Target, an anti-anti-sigma factor from Asanoa ferruginea (possibly one domain of it): MAYAAGGNGRISISGDLGASSHLSIAVHRGPSTARVVAIGEVDTNSAEQLGAAVSGVLGGPPTALTIDVAGVTFLDTAGIFVLVRAHIFATDQGSTATVVNCQPPVRRVLEIAGIFLLLTDQ

Starting binder, a nanobody numbered sequentially along its chain: QVQLVESGGGLVQAGGSLRLSCAASGSTFSIAFIGWYRQAPGKQRDFLAVINPGGDTDYADSVKGRFTISRDNAKNTAYLQMNSLKVEDTAVYYCAALVIGGTNRPYWGQGTQVTVSS

The site was largely helical, with a hydrophobic stretch formed by target Ile80, Phe81, Val84 and Ile88. Binder Phe33, in CDR1, lay against the first three and Ile115, while Val50, Asn52, Asp56 and Asp58 of CDR2 surrounded target Phe81. CDR3 reached target His87, Ile88, Thr91, Leu118 and the loop residue Gly114. From the framework, binder Phe47 met target Arg85, and binder Arg45 formed a salt bridge with target Asp92.

None of these binders was made or tested, and all structures and binding effects are computed. Each design was a single edit to the best sequence so far, called the parent.

Histidine in place of Asn52 was computed to be strongly negative for binding relative to the parent. The asparagine had rested against target Phe81, whereas the edited binder could not be placed reliably on the target. A rigid ring may have been hard to fit there.

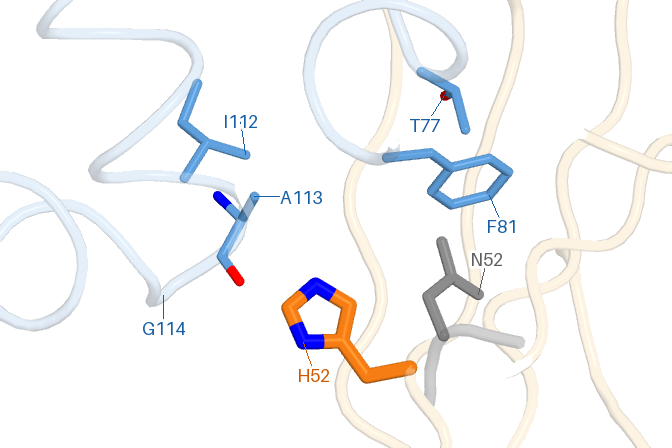
Histidine in place of Asn52 near target Thr77 and Phe81, with the old side chain gray, the new one orange and target residues blue. The close-ups each come from a single predicted structure, whose polar contacts are dashed; only those that persist from model to model count as bonds in the text.

With aspartate in place of Asn52, the predicted affinity fell. The side chain had nearly the same shape and still met target Phe81. The likely cost was a negative charge beside an aromatic ring, in a loop that already carried Asp56 and Asp58.

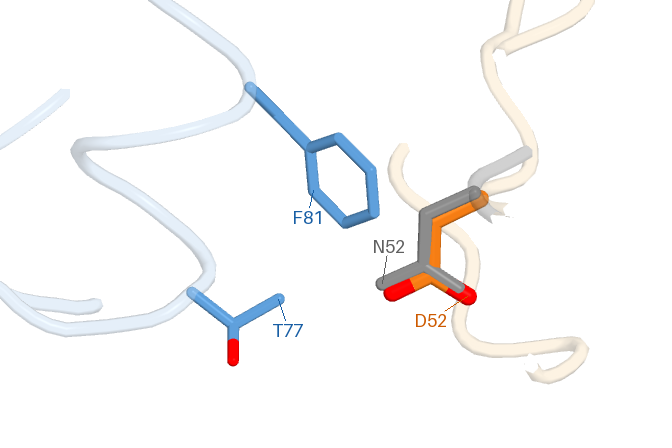
Aspartate in place of Asn52, with target Thr77 and Phe81.

The design with serine in place of Asp58 was predicted to bind more weakly than the parent. Both residues touched target Phe81, so the contacts did not explain the drop. The carboxylate may have been useful because the positively charged target Arg85 lay nearby.

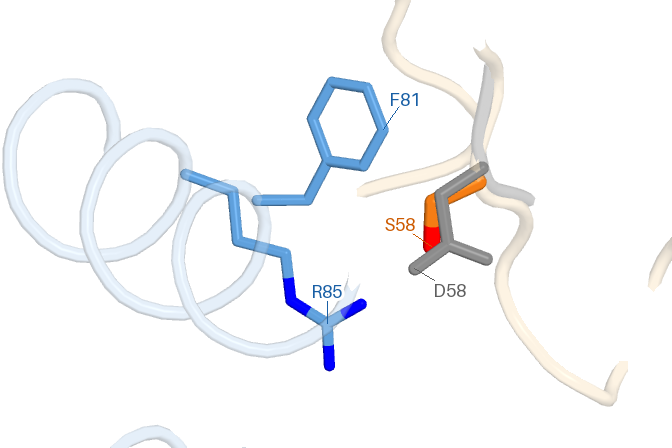
Serine in place of Asp58, with target Phe81 and Arg85.

When methionine was put in place of Asn52, modelled binding went up. Target Phe81 remained the partner, now met by a flexible, nonpolar side chain of a kind that often sits well against aromatic rings. That probably outweighed the loss of contact between binder Tyr37 and target Ile88, and some loosening of binder Arg45 against target Asp92. This design became the parent.

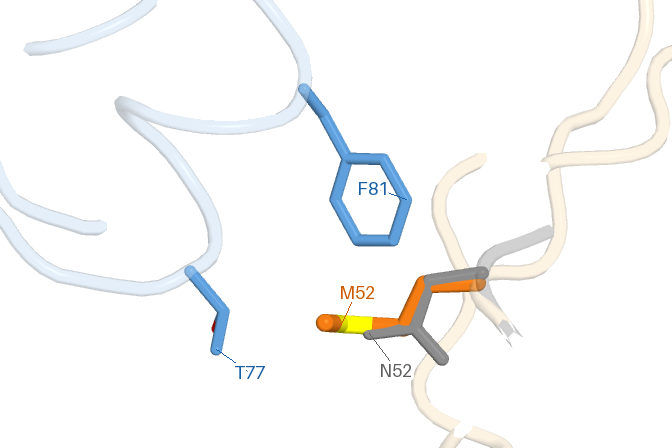
Methionine in place of Asn52, with target Thr77 and Phe81.

Phenylalanine in place of Gly101 seemed to help binding in the prediction. The glycine had only grazed target Gly114, but the phenylalanine lay against it and formed a backbone-to-backbone hydrogen bond with it. Binder Tyr37 also regained target Ile88. A target glycine leaves its backbone accessible, and replacing the binder's own glycine may have steadied CDR3 against it. The edit was carried forward alongside Met52.

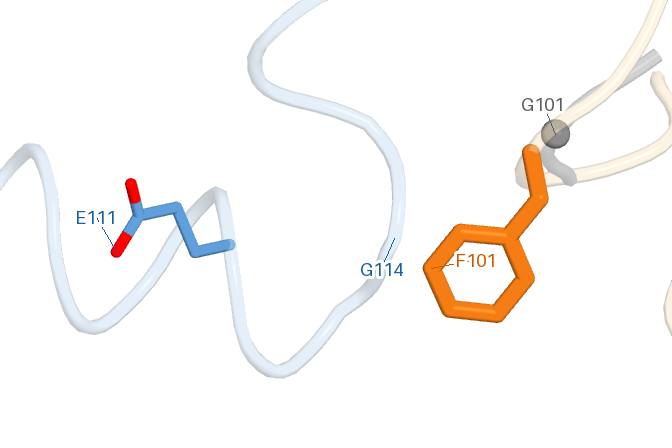
Phenylalanine in place of Gly101, with target Glu111 and Gly114.

Arginine in place of Asp58 was computed to be strongly negative for binding. The aspartate had contacted target Phe81, and without it no dependable complex emerged. A long, positive side chain near target Arg85 could have brought both crowding and repulsion.

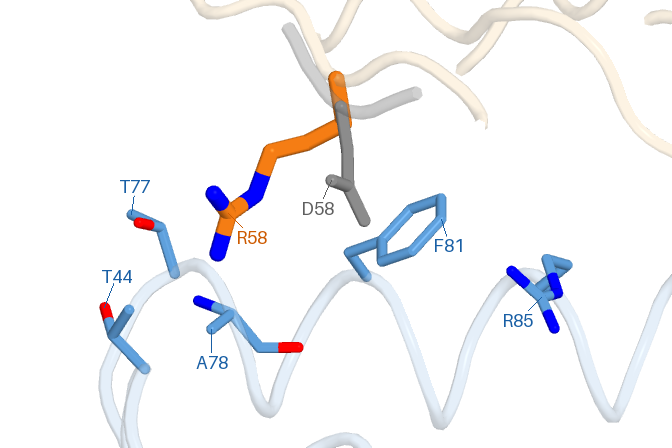
Arginine in place of Asp58, with target Thr77, Phe81 and Arg85.

With leucine in place of Ile100, the predicted affinity fell sharply. Both isomers lay against target Gly114, so the contacts offered no explanation. One possibility was that isoleucine, which branches closer to the backbone, helped hold the shape of CDR3.

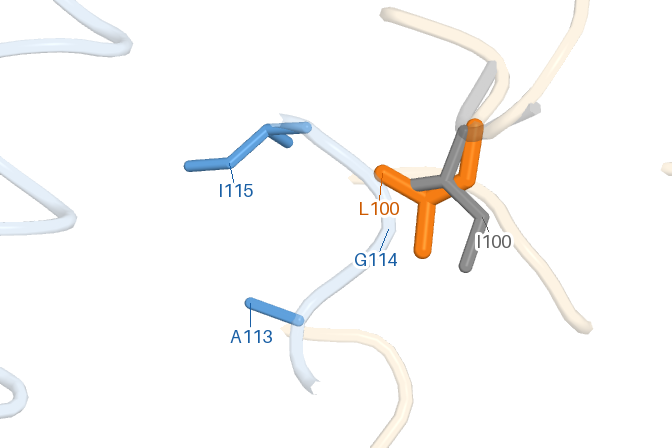
Leucine in place of Ile100, with target Ala113, Gly114 and Ile115.

The design with alanine in place of Thr57 was expected to bind about as well as the parent. Either residue only brushed target Phe81, which suggested that this side chain contributed little. The neighboring binder Asp56 lost its contact with target Thr77 at no evident cost. The parent kept its threonine.

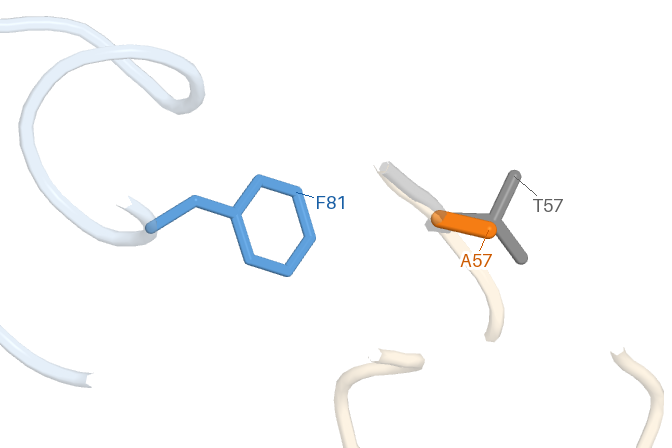
Alanine in place of Thr57, with target Phe81.

When isoleucine was put in place of Met52, modelled binding went down steeply. Methionine had lain against target Phe81, while the isoleucine design had no trustworthy placement. Hydrophobicity alone was evidently not enough. Taken with the histidine and aspartate results, this pointed to a preference for a slender, uncharged side chain able to bend around the ring.

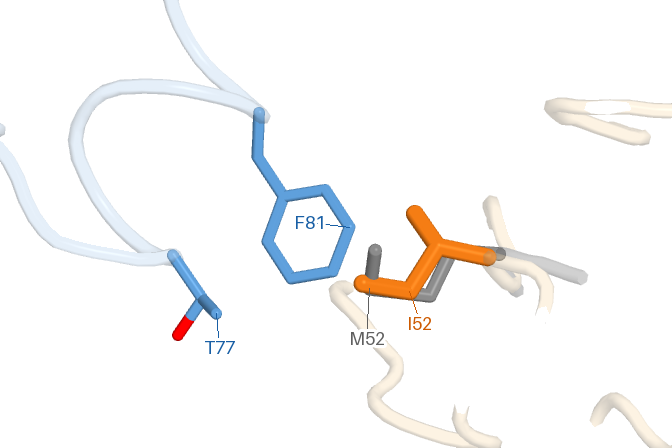
Isoleucine in place of Met52, with target Thr77 and Phe81.

Tyrosine in place of Asp56 seemed to hurt predicted binding badly. The aspartate had sat against target Thr77 and Phe81, and with tyrosine the binder's position became uncertain. An aromatic partner for Phe81 was chemically plausible, but this spot may have had room only for a small polar group.

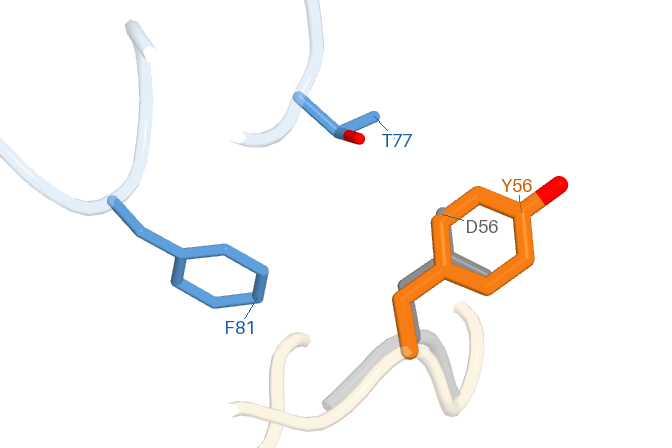
Tyrosine in place of Asp56, with target Thr77 and Phe81.

Phenylalanine in place of Pro106 was computed to be strongly negative for binding. Proline had fitted against target Ile88 and Thr91, and its replacement left no well-defined complex. The edit added bulk and removed a backbone constraint near the end of CDR3, and either could have been responsible.

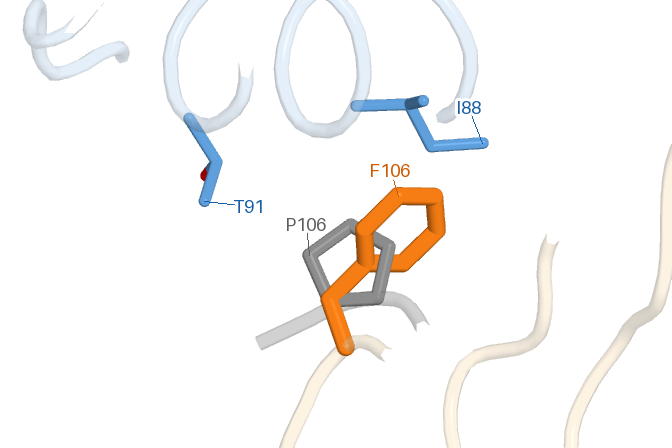
Phenylalanine in place of Pro106, with target Ile88 and Thr91.

With methionine in place of Val50, the predicted affinity rose. Valine had reached only target Phe81, while methionine kept that contact and extended to Val84 and Arg85. The longer chain probably filled space along the helix that valine had left open. This design, carrying Met50, Met52 and Phe101, became the parent.

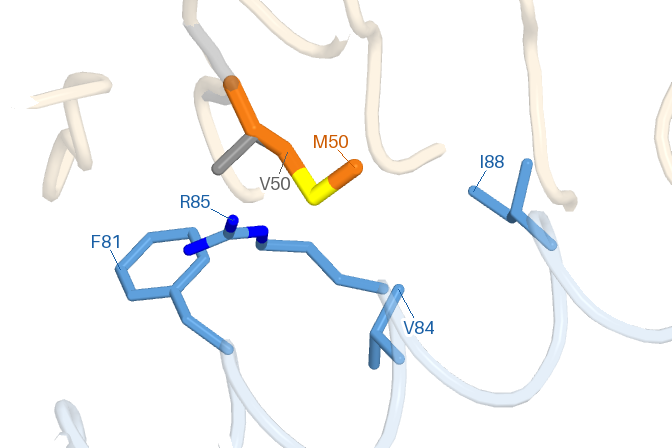
Methionine in place of Val50, with target Phe81, Val84, Arg85 and Ile88.

The design with valine in place of Phe33 was predicted to bind more weakly than the parent. The ring had spanned target Ile80, Phe81, Val84 and Ile115, whereas valine scarcely reached Val84. CDR3 contacts also shifted: binder Ile100 gained target Ile115 and binder Asn104 gained a backbone hydrogen bond to target His87, while binder Gly102 and Thr103 lost their hold on target Leu118 and Leu117, respectively. The uncovered hydrophobic patch was the likeliest cause of the drop.

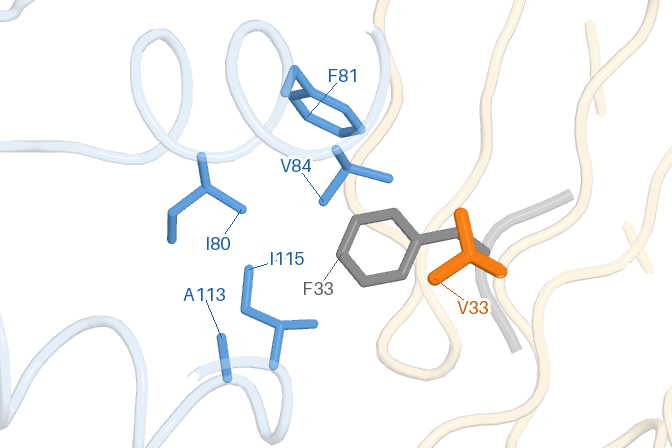
Valine in place of Phe33, with target Ile80, Phe81, Val84 and Ile115.

When leucine was put in place of Asp58, modelled binding went down steeply. In this parent the aspartate both touched target Phe81 and formed a salt bridge with target Arg85. Leucine could not supply that charge, and the complex was no longer predicted reliably. Serine, arginine and leucine had all fared worse than aspartate, consistent with a need for a short acidic residue.

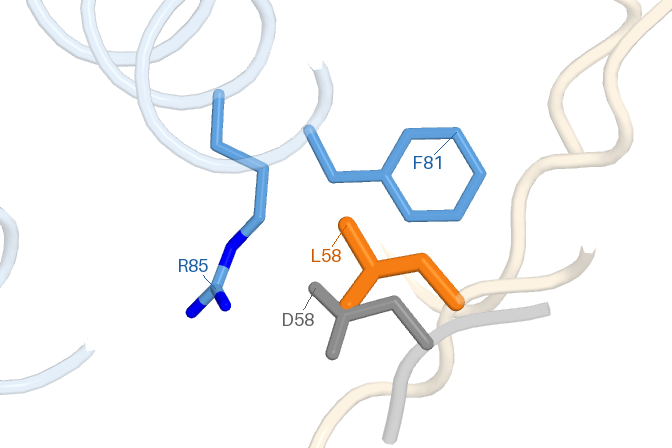
Leucine in place of Asp58, with target Phe81 and Arg85.

Glutamate in place of Gly102 seemed neutral for predicted binding. The glycine's backbone hydrogen bond with target Leu118 gave way to a glancing contact. Elsewhere, binder Met52 gained target Ile80 and binder Arg105 gained target Thr91, while binder Trp108 lost target Asp92. These shifts may have offset one another, and the edit was not kept.

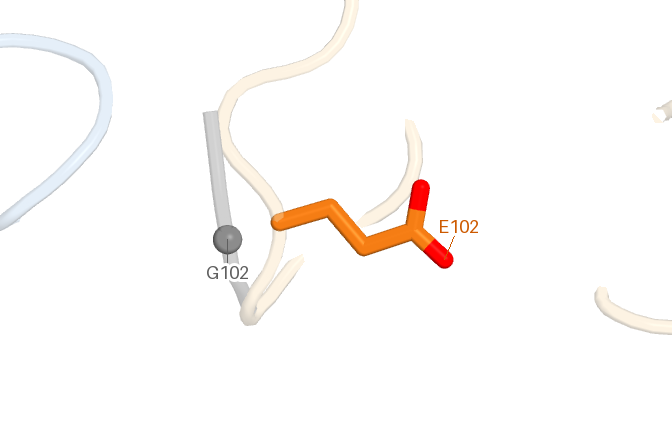
Glutamate in place of Gly102, with no target residue close enough to be drawn.

Proline in place of Thr103 was computed to be roughly flat for binding. Threonine had rested on target Leu117, whereas proline only skimmed Leu118. Binder Gly102 lost its backbone hydrogen bond with target Leu118, and binder Asn104 gained one to target His87. This part of CDR3 appeared able to trade one contact for another, and the parent stayed as it was.

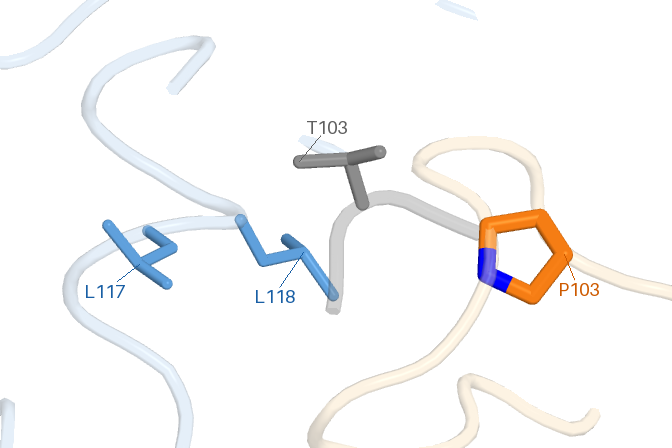
Proline in place of Thr103, with target Leu117 and Leu118.

With serine in place of Asn104, the predicted affinity held about steady. In this parent the asparagine had only marginal contact with target His87 and Leu118, and serine retained a light touch on Leu118. There was probably little for a shorter side chain to lose. The edit was not carried forward.

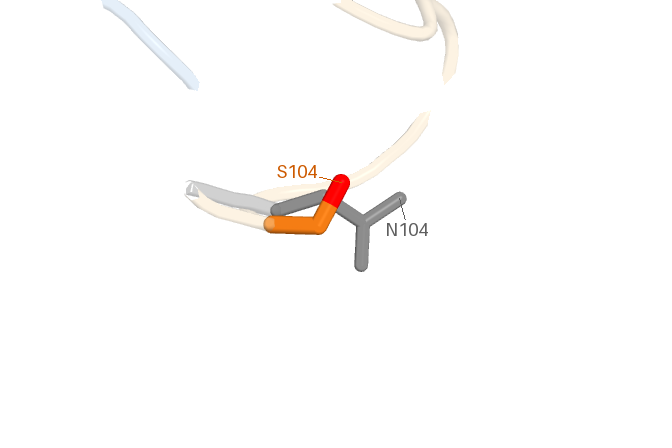
Serine in place of Asn104, with no target residue near enough to be drawn.

The design with aspartate in place of Phe33 was predicted to bind far more weakly than the parent, and it could not be positioned with confidence. The edit removed the ring that had covered target Ile80, Phe81, Val84 and Ile115 and offered those nonpolar residues a charge. The cost of burying that charge may explain why the drop was larger than with valine.

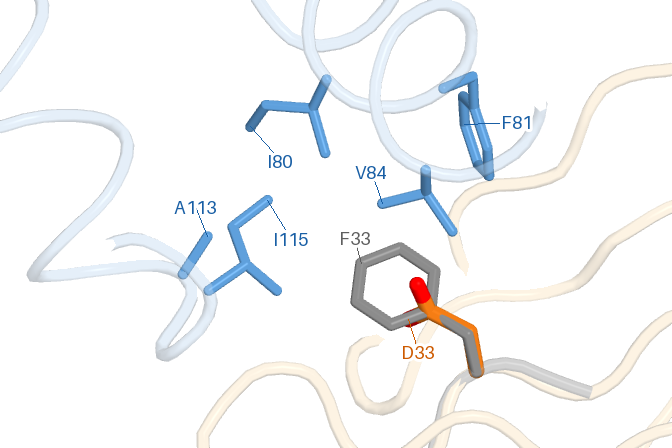
Aspartate in place of Phe33, laid onto the earlier design's pose, with target Ile80, Phe81, Val84 and Ile115.

When tryptophan was put in place of Met50, modelled binding went down steeply. Methionine had fitted along target Phe81, Val84 and Arg85, but tryptophan gave no credible arrangement. The space appeared to reward more reach than valine offered without admitting a broad, rigid ring system.

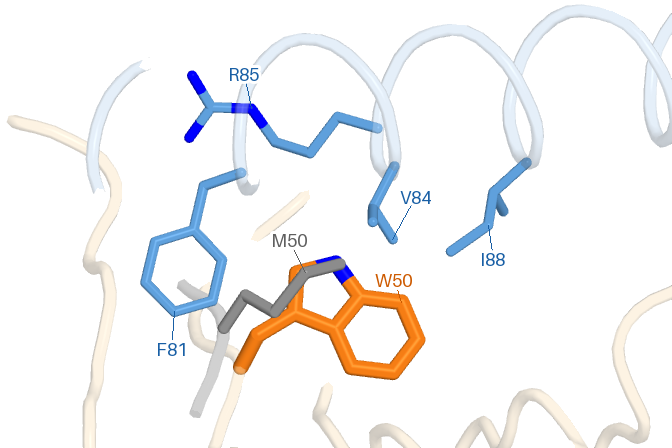
Tryptophan in place of Met50, with target Phe81, Val84, Arg85 and Ile88.

The best design overall carried methionine in place of Val50, methionine in place of Asn52 and phenylalanine in place of Gly101. It had a confidently modelled interface and was predicted to bind far better than the starting nanobody.

Its sequence: QVQLVESGGGLVQAGGSLRLSCAASGSTFSIAFIGWYRQAPGKQRDFLAMIMPGGDTDYADSVKGRFTISRDNAKNTAYLQMNSLKVEDTAVYYCAALVIFGTNRPYWGQGTQVTVSS

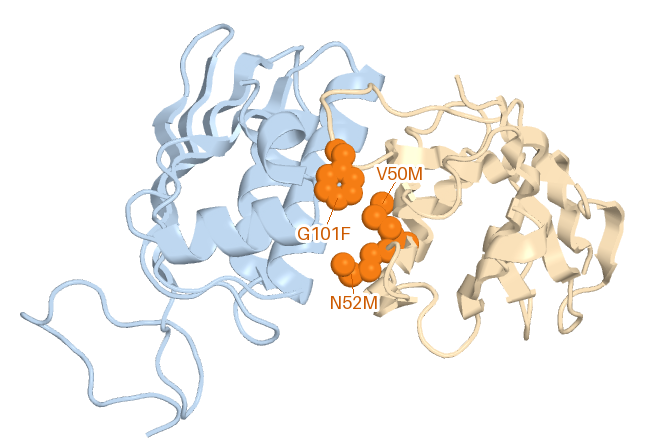
The whole final complex, with the target pale blue, the binder pale orange and the side chains that differ from the start as orange spheres.

The predictions favored close, nonpolar coverage of target Phe81 and its neighbors. On the binder, that meant a large aromatic residue at position 33 and flexible, unbranched methionines at 50 and 52. Short acidic residues were preferred alongside them, with Asp56 hydrogen-bonded to target Thr77 and Asp58 paired with target Arg85.

In CDR3, the predictions favored Ile100 and Phe101 against target Gly114, and the compact Pro106 against target Ile88 and Thr91. Binder positions 57 and 102 to 104 each tolerated the one replacement tried. Binder Leu98 and the framework residues Tyr37, Arg45, Phe47 and Trp108 also contacted the target, but they were never edited, so their importance remained open. The same was true of the like-charge pairing of binder Asp61 with target Glu48.

The changes to avoid, by these predictions, were a small or charged residue at binder position 33, bulky rings at 50, 56 or 106, and histidine, aspartate or isoleucine at 52. They also argued against removing the acid at 58, and against even the conservative exchange of isoleucine for leucine at 100.